# Mutating an antibody Fv against a Lactobacillales domain protein

The target, a domain protein from Lactobacillales: MTTDVEKQDVTTVFWTNVEWHLENKGWTWRNAFGYQGSIYKQKQSNISLAKVQEVATKLGIDDYAILFEEIPEIREVSK

The starting Fv, numbered sequentially along each chain: VH: QVQLVQSGAEVKKPGASVKVSCKASGYTLLDYKIHWVRQAPGQGLEWMGYIYPLFNSTKYNEKFRGKATMTSDTSASTAYMELSSLRSDDTAVYYCARDSGTEREMIYWGQGTTVTVSS VL: DIVMTQSPSTLSASVGDRVTITCKASQDNMNALAWYQQKPGKAPKLLISDATNLQSGVPSRFSGSGSGTEFTLTISSLQPDDFATYFCQQDFSVPLTFGQGTKLEIK

A model of the two together, with the target as the first chain:
């Protein structure tokens, strides 16, 4: 798959930021989220505000906004 | 189709270093972790670590921290593992492997690179 | 580190036999457990992921079961092509760890 210059959607941005934080902590998706981890790592799960809170709490993140920051080095990558 | 092709066998003296390459095709190297797995003669499999080019991240089994250095060159679609300060007990087959992208199980494997360390 | 312990280390069986290989984890891995087959001189081949999920192209005589800390690979009717060494592997936490392997010998 070639690099896509289109803007990443918010769901992909959110779950890619989650993956960055997991990688930084040395956690696997399954280790962090149990059985649901195998679903979340596909980066396509719908997100509710309650889900954002749950995930941020698990990661120890107070500022939820950081999970929605654009990721410049992979911004142009498309699945 | 996904394919991982490793560099050829190496014979080294103790104290030398070796750099094994793993050339990926059929997918974008940037997007997936490449794991390195060791198998000493007649022994089982031992996970050494991975490189995840997307985040410029490596994770090492602590046993190999300082021994192994994992890098990648995404423009060449190639991952590398360098072993330093070789000893005779570093003699093994070294595999690269890509996970499935959704799980960490290793679905695609290179053919293996035999490294022999002998005086 | 999660230690994976396989039994038996070596197993001899005849074509047509039902074969069971066991893998015990030192702690619960939430079924993040894979099984690999390795033939001499070849790279390992993934058979089963998530303890029970048979990979595409793997014969249906292979099955995985178990949960918590105990997992089983079963070959329902052993074929000559199944002569190999089998490894379990947890992918729940870093470092990823393999069992020591089970060598399956055909009588």
């Amino acid at each position: 798959m070639t690099t896509d210059v289109e803007k990443q959607d918010v769901t992909t941005v959110f779950w890619t930021n989650v993956e960055w934080h997991l990688e930084n902590k040395g956690w696997t998706w399954r280790n962090a989220f149990g059985y649901q981890g195998s679903i979340y790592k596909q980066k396509q799960s719908n997100i509710s505000l309650a889900k954002v809170q749950e995930v941020a709490t698990k990661l120890g993140i107070d500022d939820y906004a950081i999970l929605f920051e654009e990721i410049p080095e992979i911004r142009e990558v498309s699945k | 189709q996904v394919q991982l092709v490793q560099s050829g066998a190496e014979v080294k003296k103790p104290g030398a270093s070796v750099k094994v390459s793993c050339k990926a095709s059929g997918y974008t190297l940037l997007d997936y972790k490449i794991h390195w797995v060791r198998q000493a003669p007649g022994q089982g499999l031992e996970w050494m670590g991975y490189i995840y080019p997307l985040f410029n991240s490596t994770k090492y089994n602590e046993k190999f921290r300082g021994k192994a250095t994992m890098t990648s060159d995404t423009s060449a679609s190639t991952a590398y593992m360098e072993l330093s300060s070789l000893r005779s007990d570093d003699t093994a087959v070294y595999y690269c492997a890509r996970d499935s992208g959704t799980e960490r199980e290793m679905i695609y494997w290179g053919q293996g690179t035999t490294v022999t360390v002998s005086s | 580190d999660i230690v994976m312990t396989q039994s038996p280390s070596t197993l001899s069986a005849s074509v047509g036999d039902r074969v069971t290989i066991t893998c015990k984890a030192s702690q619960d891995n939430m079924n993040a457990l894979a099984w690999y087959q390795q033939k001499p001189g070849k790279a390992p081949k993934l058979l089963i992921s998530d303890a029970t999920n048979l990979q595409s192209g793997v014969p249906s005589r292979f099955s995985g079961s178990g949960s918590g800390t105990e997992f089983t690979l079963t070959i329902s009717s052993l074929q000559p092509d199944d002569f190999a060494t089998y490894f379990c592997q947890q992918d729940f936490s870093v470092p990823l760890t393999f069992g020591q392997g089970t060598k399956l010998e055909i009588k």

Every structure here, and every gain, loss or tie, is computed rather than measured.

## VH p.Tyr50Phe, VL p.Asp50Ser and VL p.Ser93Arg

Q: Do these mutations compromise binding?

A: No, predicted binding is about the same, and the starting design remains the incumbent. VH Phe50 lacks the hydroxyl for hydrogen bonding to target Glu23, VL Ser50 gives up a salt bridge to target Arg30, and VL Arg93 finds no lasting partner. The binder shifts, and a new salt bridge from VH Lys33 to target Glu23 may compensate.

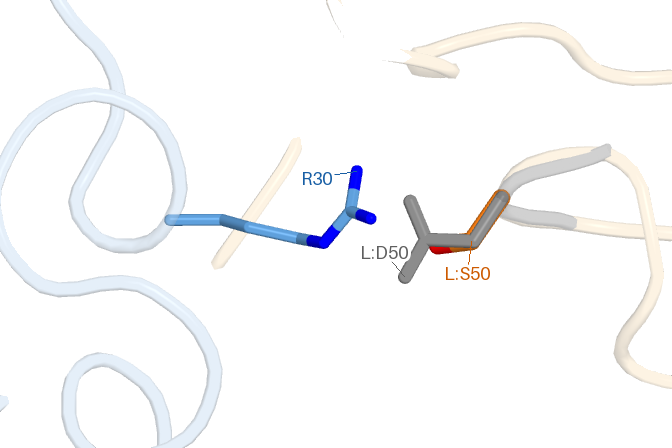
VL p.Asp50Ser and target Arg30, with the old binder overlaid on the new pose (old side chain gray, new orange, target blue). Throughout, dashed lines are the polar contacts of just the one model drawn; the text counts only contacts that most of the models share.

## VL p.Phe92Asp

Q: Suppose this mutation is introduced. What happens to binding?

A: Little change is predicted. VL Phe92 rests against target Arg30 and Asn31, its backbone bonding to target Thr28; aspartate only grazes Asn31. The binder repositions, and new hydrogen bonds from CDR-H3 to the target backbone may offset the loss.

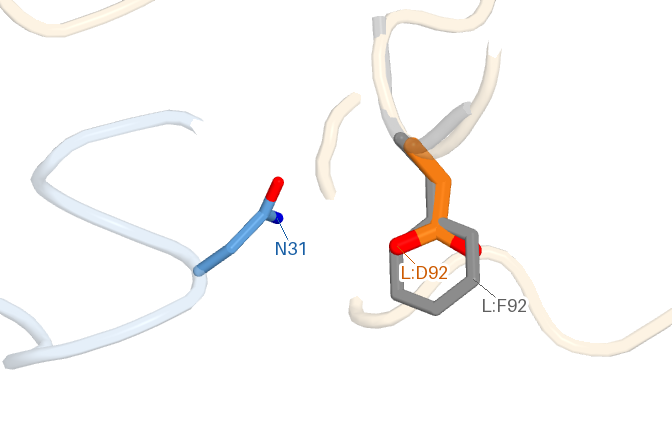
VL p.Phe92Asp and target Asn31, with the old binder overlaid on the new pose.

## VL p.Asn31Leu

Q: Does this make the binder less sticky?

A: No, it is modelled as about equally sticky. Leucine loses asparagine's contact with target Tyr35, and the backbone hydrogen bonds from VL Met30 and VL Phe92 to the target disappear. The contacts do not explain this tolerance.

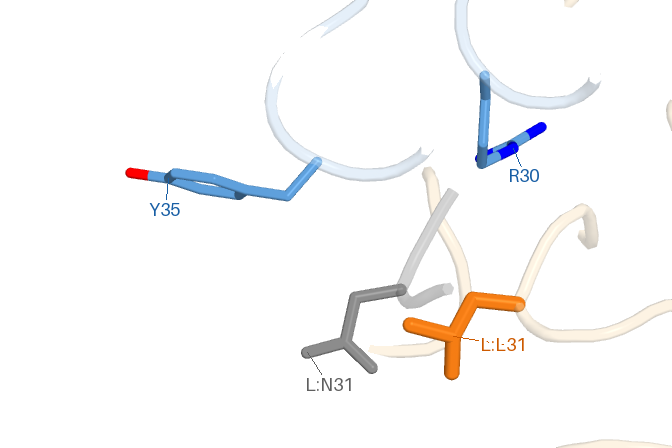
VL p.Asn31Leu with target Arg30 and Tyr35.

## VL p.Ser93Gly

Q: Can you tell whether glycine here compromises binding?

A: Predicted binding is intact. Serine only brushes target Thr28, and glycine stays similarly peripheral, so there is probably little to lose.

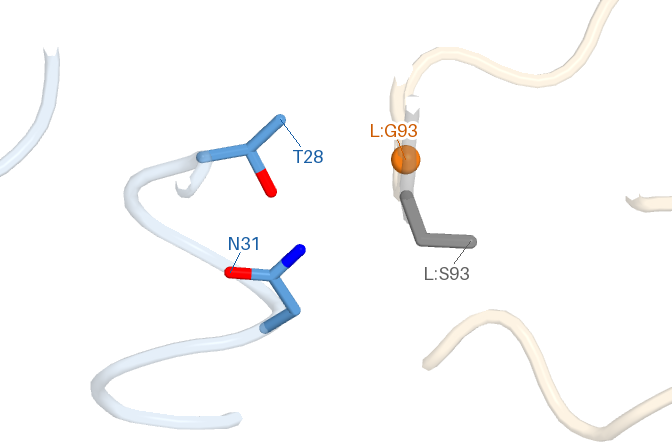
VL p.Ser93Gly with target Thr28 and Asn31.

## VH p.Glu103Trp, VL p.Asp50Gln and VL p.Ser93Tyr

Q: Suppose these arrive together. What follows?

A: Predicted binding is far weaker, and the binder cannot be reliably placed. VH Glu103 and VL Asp50 both form salt bridges with target Arg30 in the incumbent. Removing their charges while adding bulky rings may disrupt the fit, but no single mutation can be blamed.

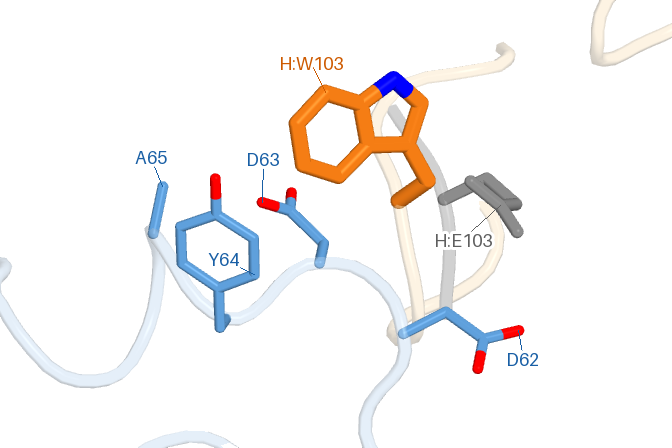
VH p.Glu103Trp and target Asp62, Asp63, Tyr64 and Ala65, with the old binder overlaid on the new pose.

## VH p.Gly101Ser

Q: Is the binder less sticky with serine here?

A: No, it is predicted to be stickier, and this design becomes the incumbent. Glycine has no lasting target contact, whereas serine lightly meets target Lys41 and Gln42. Such faint contact explains little; serine may also restrict the flexibility of CDR-H3.

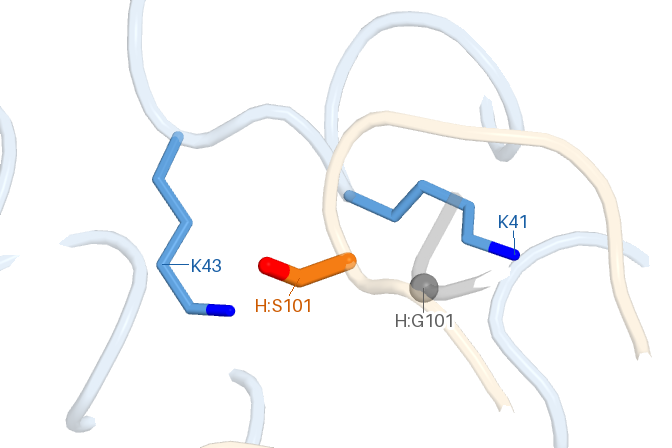
VH p.Gly101Ser with target Lys41 and Lys43.

## VH p.Leu54Trp, VH p.Phe55Tyr and VL p.Met30Gln

Q: Does this combination compromise binding?

A: Yes, predicted binding weakens. VH Trp54 trades target Ile74 for Ile71, Glu73 and Arg75, while VH Tyr55 adds hydrogen bonds to target Glu19 and the Thr16 backbone. VL Gln30 loses methionine's fit against target Gly34 and Tyr35. That loss, or the cost of burying polar groups, may outweigh the new bonds.

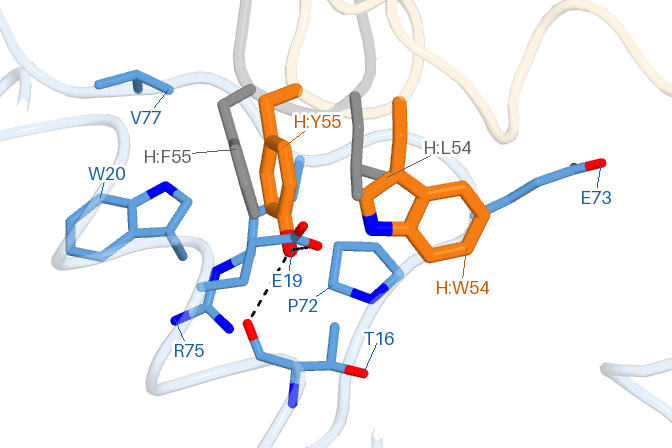
VH p.Phe55Tyr and VH p.Leu54Trp with target residues including Thr16, Glu19, Trp20 and Arg75.

## VH p.Tyr50Asn, VL p.Asp50Glu and VL p.Asp91Thr

Q: What happens if these mutations are introduced?

A: Binding is expected to weaken. VL Glu50 preserves the salt bridge to target Arg30, and VL Thr91 stays marginal. The short VH Asn50 loses tyrosine's hold on target Glu23, and VH Lys59 loses its salt bridge there, making that patch the likelier cause.

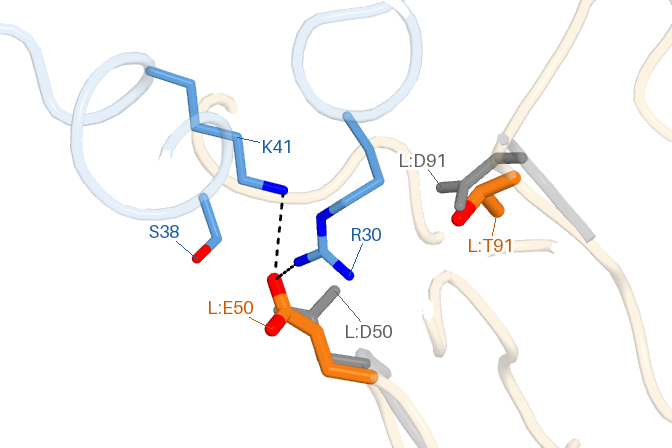
VL p.Asp50Glu and VL p.Asp91Thr with target Arg30, Ser38 and Lys41.

## VH p.Thr28His, VH p.Phe55Met and VH p.Lys59Arg

Q: Does this design cling less well?

A: Yes, it is modelled as less sticky. VH position 28 has no steady contact either way. VH Met55 still lies against target Glu19, Trp20 and Glu23 but misses Thr16. VH Arg59 keeps the hydrogen bond to the target Glu23 backbone without lysine's salt bridge. Either loss could matter.

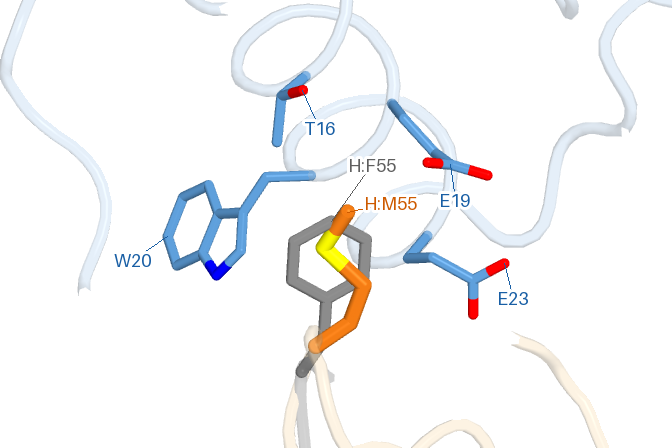
VH p.Phe55Met with target Thr16, Glu19, Trp20 and Glu23.

## VH p.Tyr52Lys

Q: Does lysine here compromise binding?

A: Yes, predicted binding falls sharply. Tyrosine lies against target Glu19 and hydrogen bonds to it; lysine merely skims target Glu23. The binder moves, and VH Tyr50 loses its grip on that glutamate. A complementary charge apparently cannot replace the ring's shape and hydroxyl.

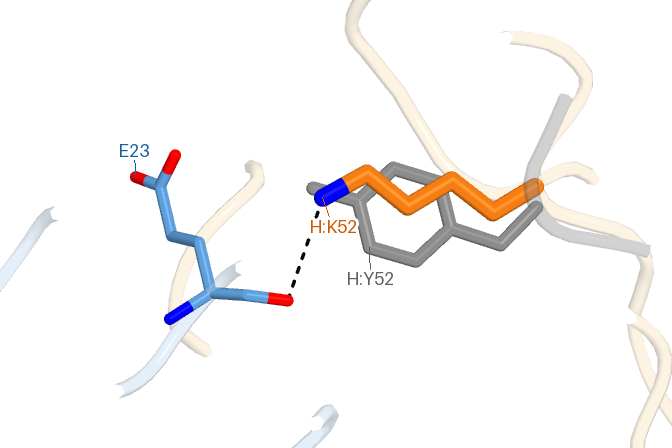
VH p.Tyr52Lys and target Glu23, with the old binder overlaid on the new pose.

## VH p.Arg104Thr

Q: Suppose threonine replaces this arginine. How does binding respond?

A: It is predicted to improve, giving a new incumbent that also keeps VH Ser101. The arginine has no steady target partner at this stage, and threonine only grazes target Lys41. Removing a long, positive side chain near a target lysine may help, though the contacts do not settle it.

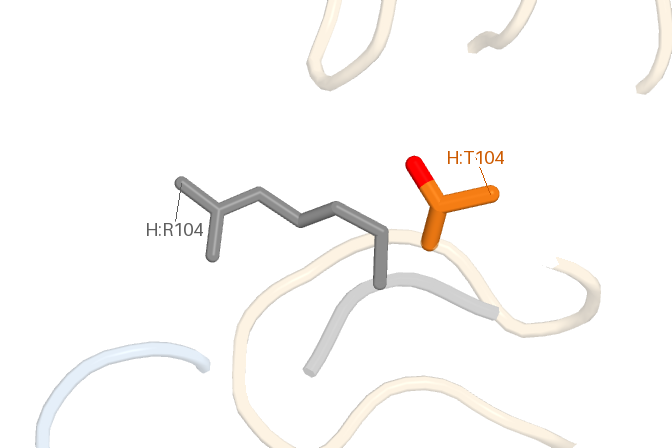
VH p.Arg104Thr, with no target residue close enough to draw.

## VH p.Tyr50Val, VH p.Ser101Thr and VH p.Thr102Asp

Q: With these mutations, is the binder less sticky?

A: Yes, computed binding is weaker. VH Thr101 remains peripheral, and VH Asp102 keeps contact with target Gln42. VH Val50, with neither ring nor hydroxyl, lets go of target Glu23, and the VH Lys59 salt bridge goes too. This echoes the VH Asn50 design, though neither isolates the position.

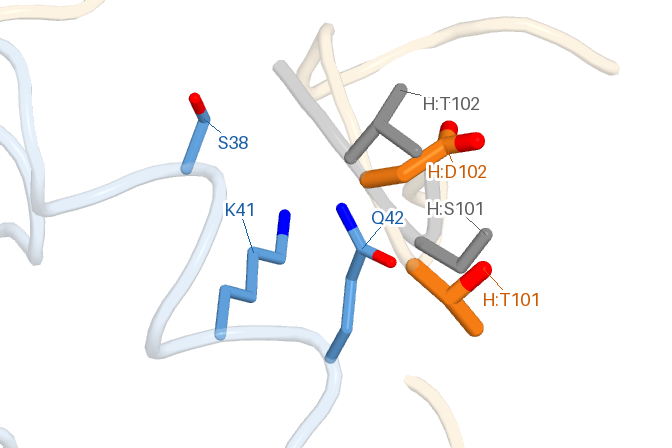
VH p.Thr102Asp and VH p.Ser101Thr with target Ser38, Lys41 and Gln42.

## VL p.Asn31Ile

Q: Is binding compromised by isoleucine here?

A: Yes, the predicted loss is large. Isoleucine still meets target Tyr35, but neighbouring VL Met30 loses its backbone hydrogen bond and packing with target Arg30. Branching close to the backbone may strain CDR-L1. Leucine is tolerated in the starting design despite losing the same bond, so that bond alone is an insufficient explanation.

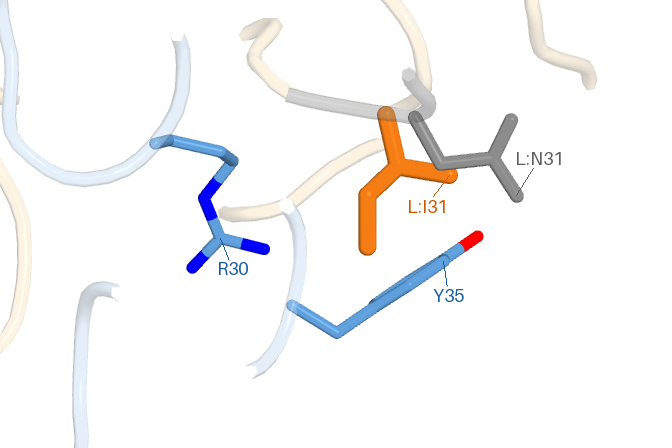
VL p.Asn31Ile with target Arg30 and Tyr35.

## VL p.Met30Leu

Q: What happens if leucine takes this position?

A: Predicted binding hardly changes, and the incumbent stays. Leucine loses target Gly34 but keeps the backbone hydrogen bond to target Arg30 and the fit against Arg30 and Tyr35. A similar hydrophobic side chain seems sufficient.

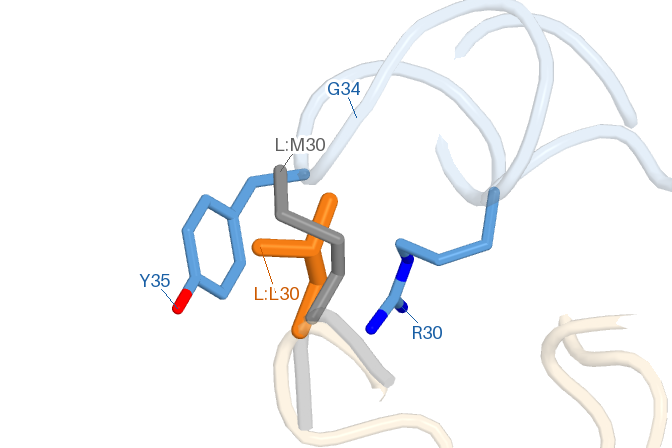
VL p.Met30Leu with target Arg30, Gly34 and Tyr35.

## VH p.Phe55Glu

Q: Does glutamate here make the binder less sticky?

A: Yes, it is predicted to be far less sticky, with no dependable bound structure. Phenylalanine nestles among target Thr16, Glu19, Trp20 and Glu23. Glutamate probably sacrifices that nonpolar fit while bringing negative charge to an already acidic patch.

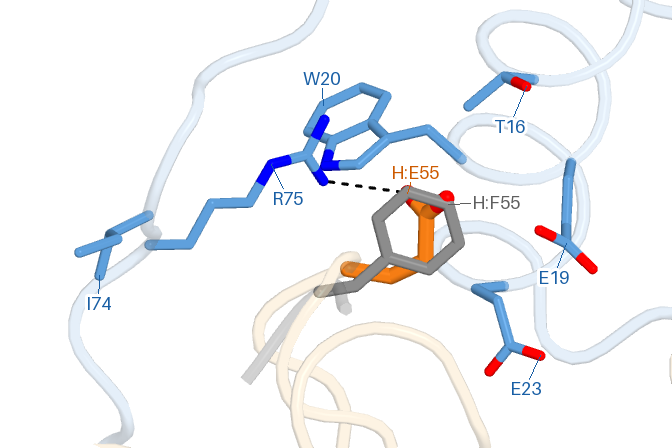
VH p.Phe55Glu with target residues including Thr16, Glu19, Trp20 and Glu23.

## VL p.Leu33Ile, VL p.Asp91Gln and VL p.Leu96Ser

Q: Do these mutations compromise binding?

A: No, they strengthen predicted binding, and all three enter the incumbent. VL positions 33 and 96 make no steady target contact, and VL position 91 still only brushes target Thr28, so the joint effect looks indirect. VH Lys33 gains a salt bridge to target Glu23, VH Tyr52 a hydrogen bond to target Lys41, and VH Ser101 a backbone bond to target Gln42. These may outweigh losses that include the salt bridge from VH Asp99 to target Lys41.

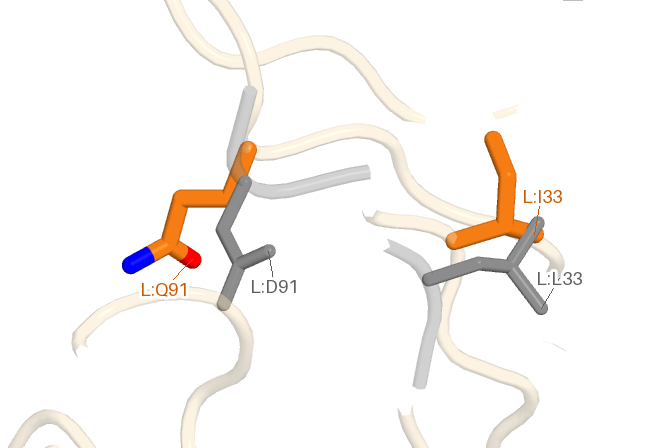
VL p.Asp91Gln and VL p.Leu33Ile, with no target residue close enough to draw.

## VH p.Tyr50Lys

Q: Suppose lysine goes here. What becomes of binding?

A: It is expected to weaken greatly. Lysine forms a salt bridge with target Glu23, but tyrosine's packing and hydrogen bond vanish, as do those of VH Ser57. The ring may organize a network around that glutamate which charge alone cannot sustain.

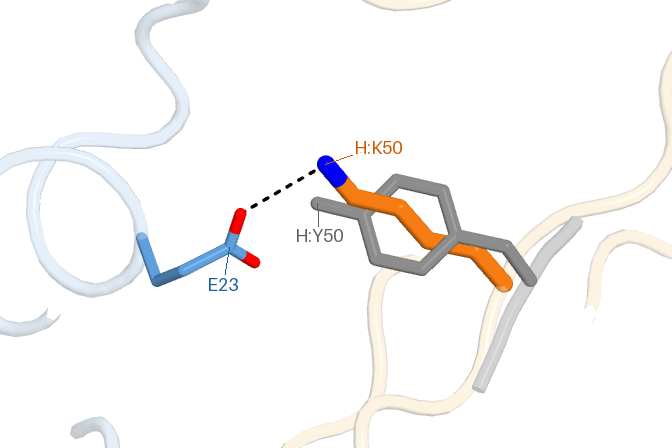
VH p.Tyr50Lys with target Glu23.

## VH p.Tyr50Lys, VH p.Tyr52Lys and VH p.Asn56Tyr

Q: Is this combination less sticky than the incumbent?

A: Yes, far less in the prediction. VH Lys50 and Lys52 pair with target Glu23 and Glu19 respectively, and VH Tyr56 settles against target Ile74. However, VH Lys52 sits near the like charge of target Lys43, and VH Ser57 again loses its hold. The new salt bridges appear to be poor substitutes for the original tyrosines.

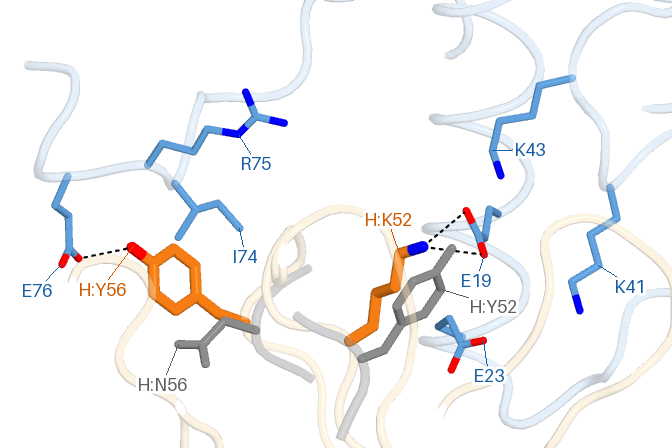
VH p.Tyr52Lys and VH p.Asn56Tyr with target residues including Glu19, Glu23, Lys43 and Ile74.

## The final design and what the target wants

The best design carries VH p.Gly101Ser and p.Arg104Thr with VL p.Leu33Ile, p.Asp91Gln and p.Leu96Ser. Its predicted binding is far better than the starting design's, and its interface is modelled with confidence.

Its sequence: VH: QVQLVQSGAEVKKPGASVKVSCKASGYTLLDYKIHWVRQAPGQGLEWMGYIYPLFNSTKYNEKFRGKATMTSDTSASTAYMELSSLRSDDTAVYYCARDSSTETEMIYWGQGTTVTVSS VL: DIVMTQSPSTLSASVGDRVTITCKASQDNMNAIAWYQQKPGKAPKLLISDATNLQSGVPSRFSGSGSGTEFTLTISSLQPDDFATYFCQQQFSVPSTFGQGTKLEIK

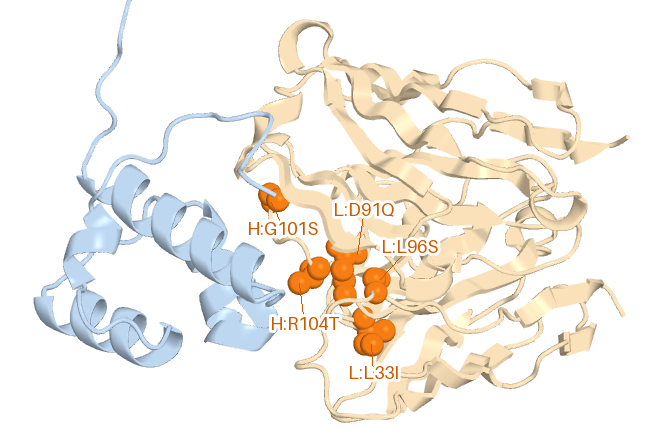
The final complex, with the target pale blue, the binder pale orange and side chains that differ from the start as orange spheres.

The predictions favor aromatic side chains against the target helix bearing Glu19, Trp20 and Glu23. VH Tyr50 and Tyr52 supply rings and hydrogen bonds, and VH Phe55 a nonpolar face, supported by the polar VH Lys33, Ser57 and Lys59. Phenylalanine at VH position 50 is tolerated in one combination.

Around target Arg30 and Tyr35, they favor methionine or leucine at VL position 30, beside VL Asn31. VL Asp50 and Phe92 also contact target Arg30, though designs replacing either can hold level in a shifted pose. The gains come from positions with little direct contact: small polar residues at VH 101 and 104, and VL Ile33, Gln91 and Ser96 as a set.

The predictions argue against lysine at VH 50 or 52, glutamate at VH 55 and isoleucine at VL 31. Above all, they favor keeping a well-fitted ring over exchanging it for a charge, even a complementary one.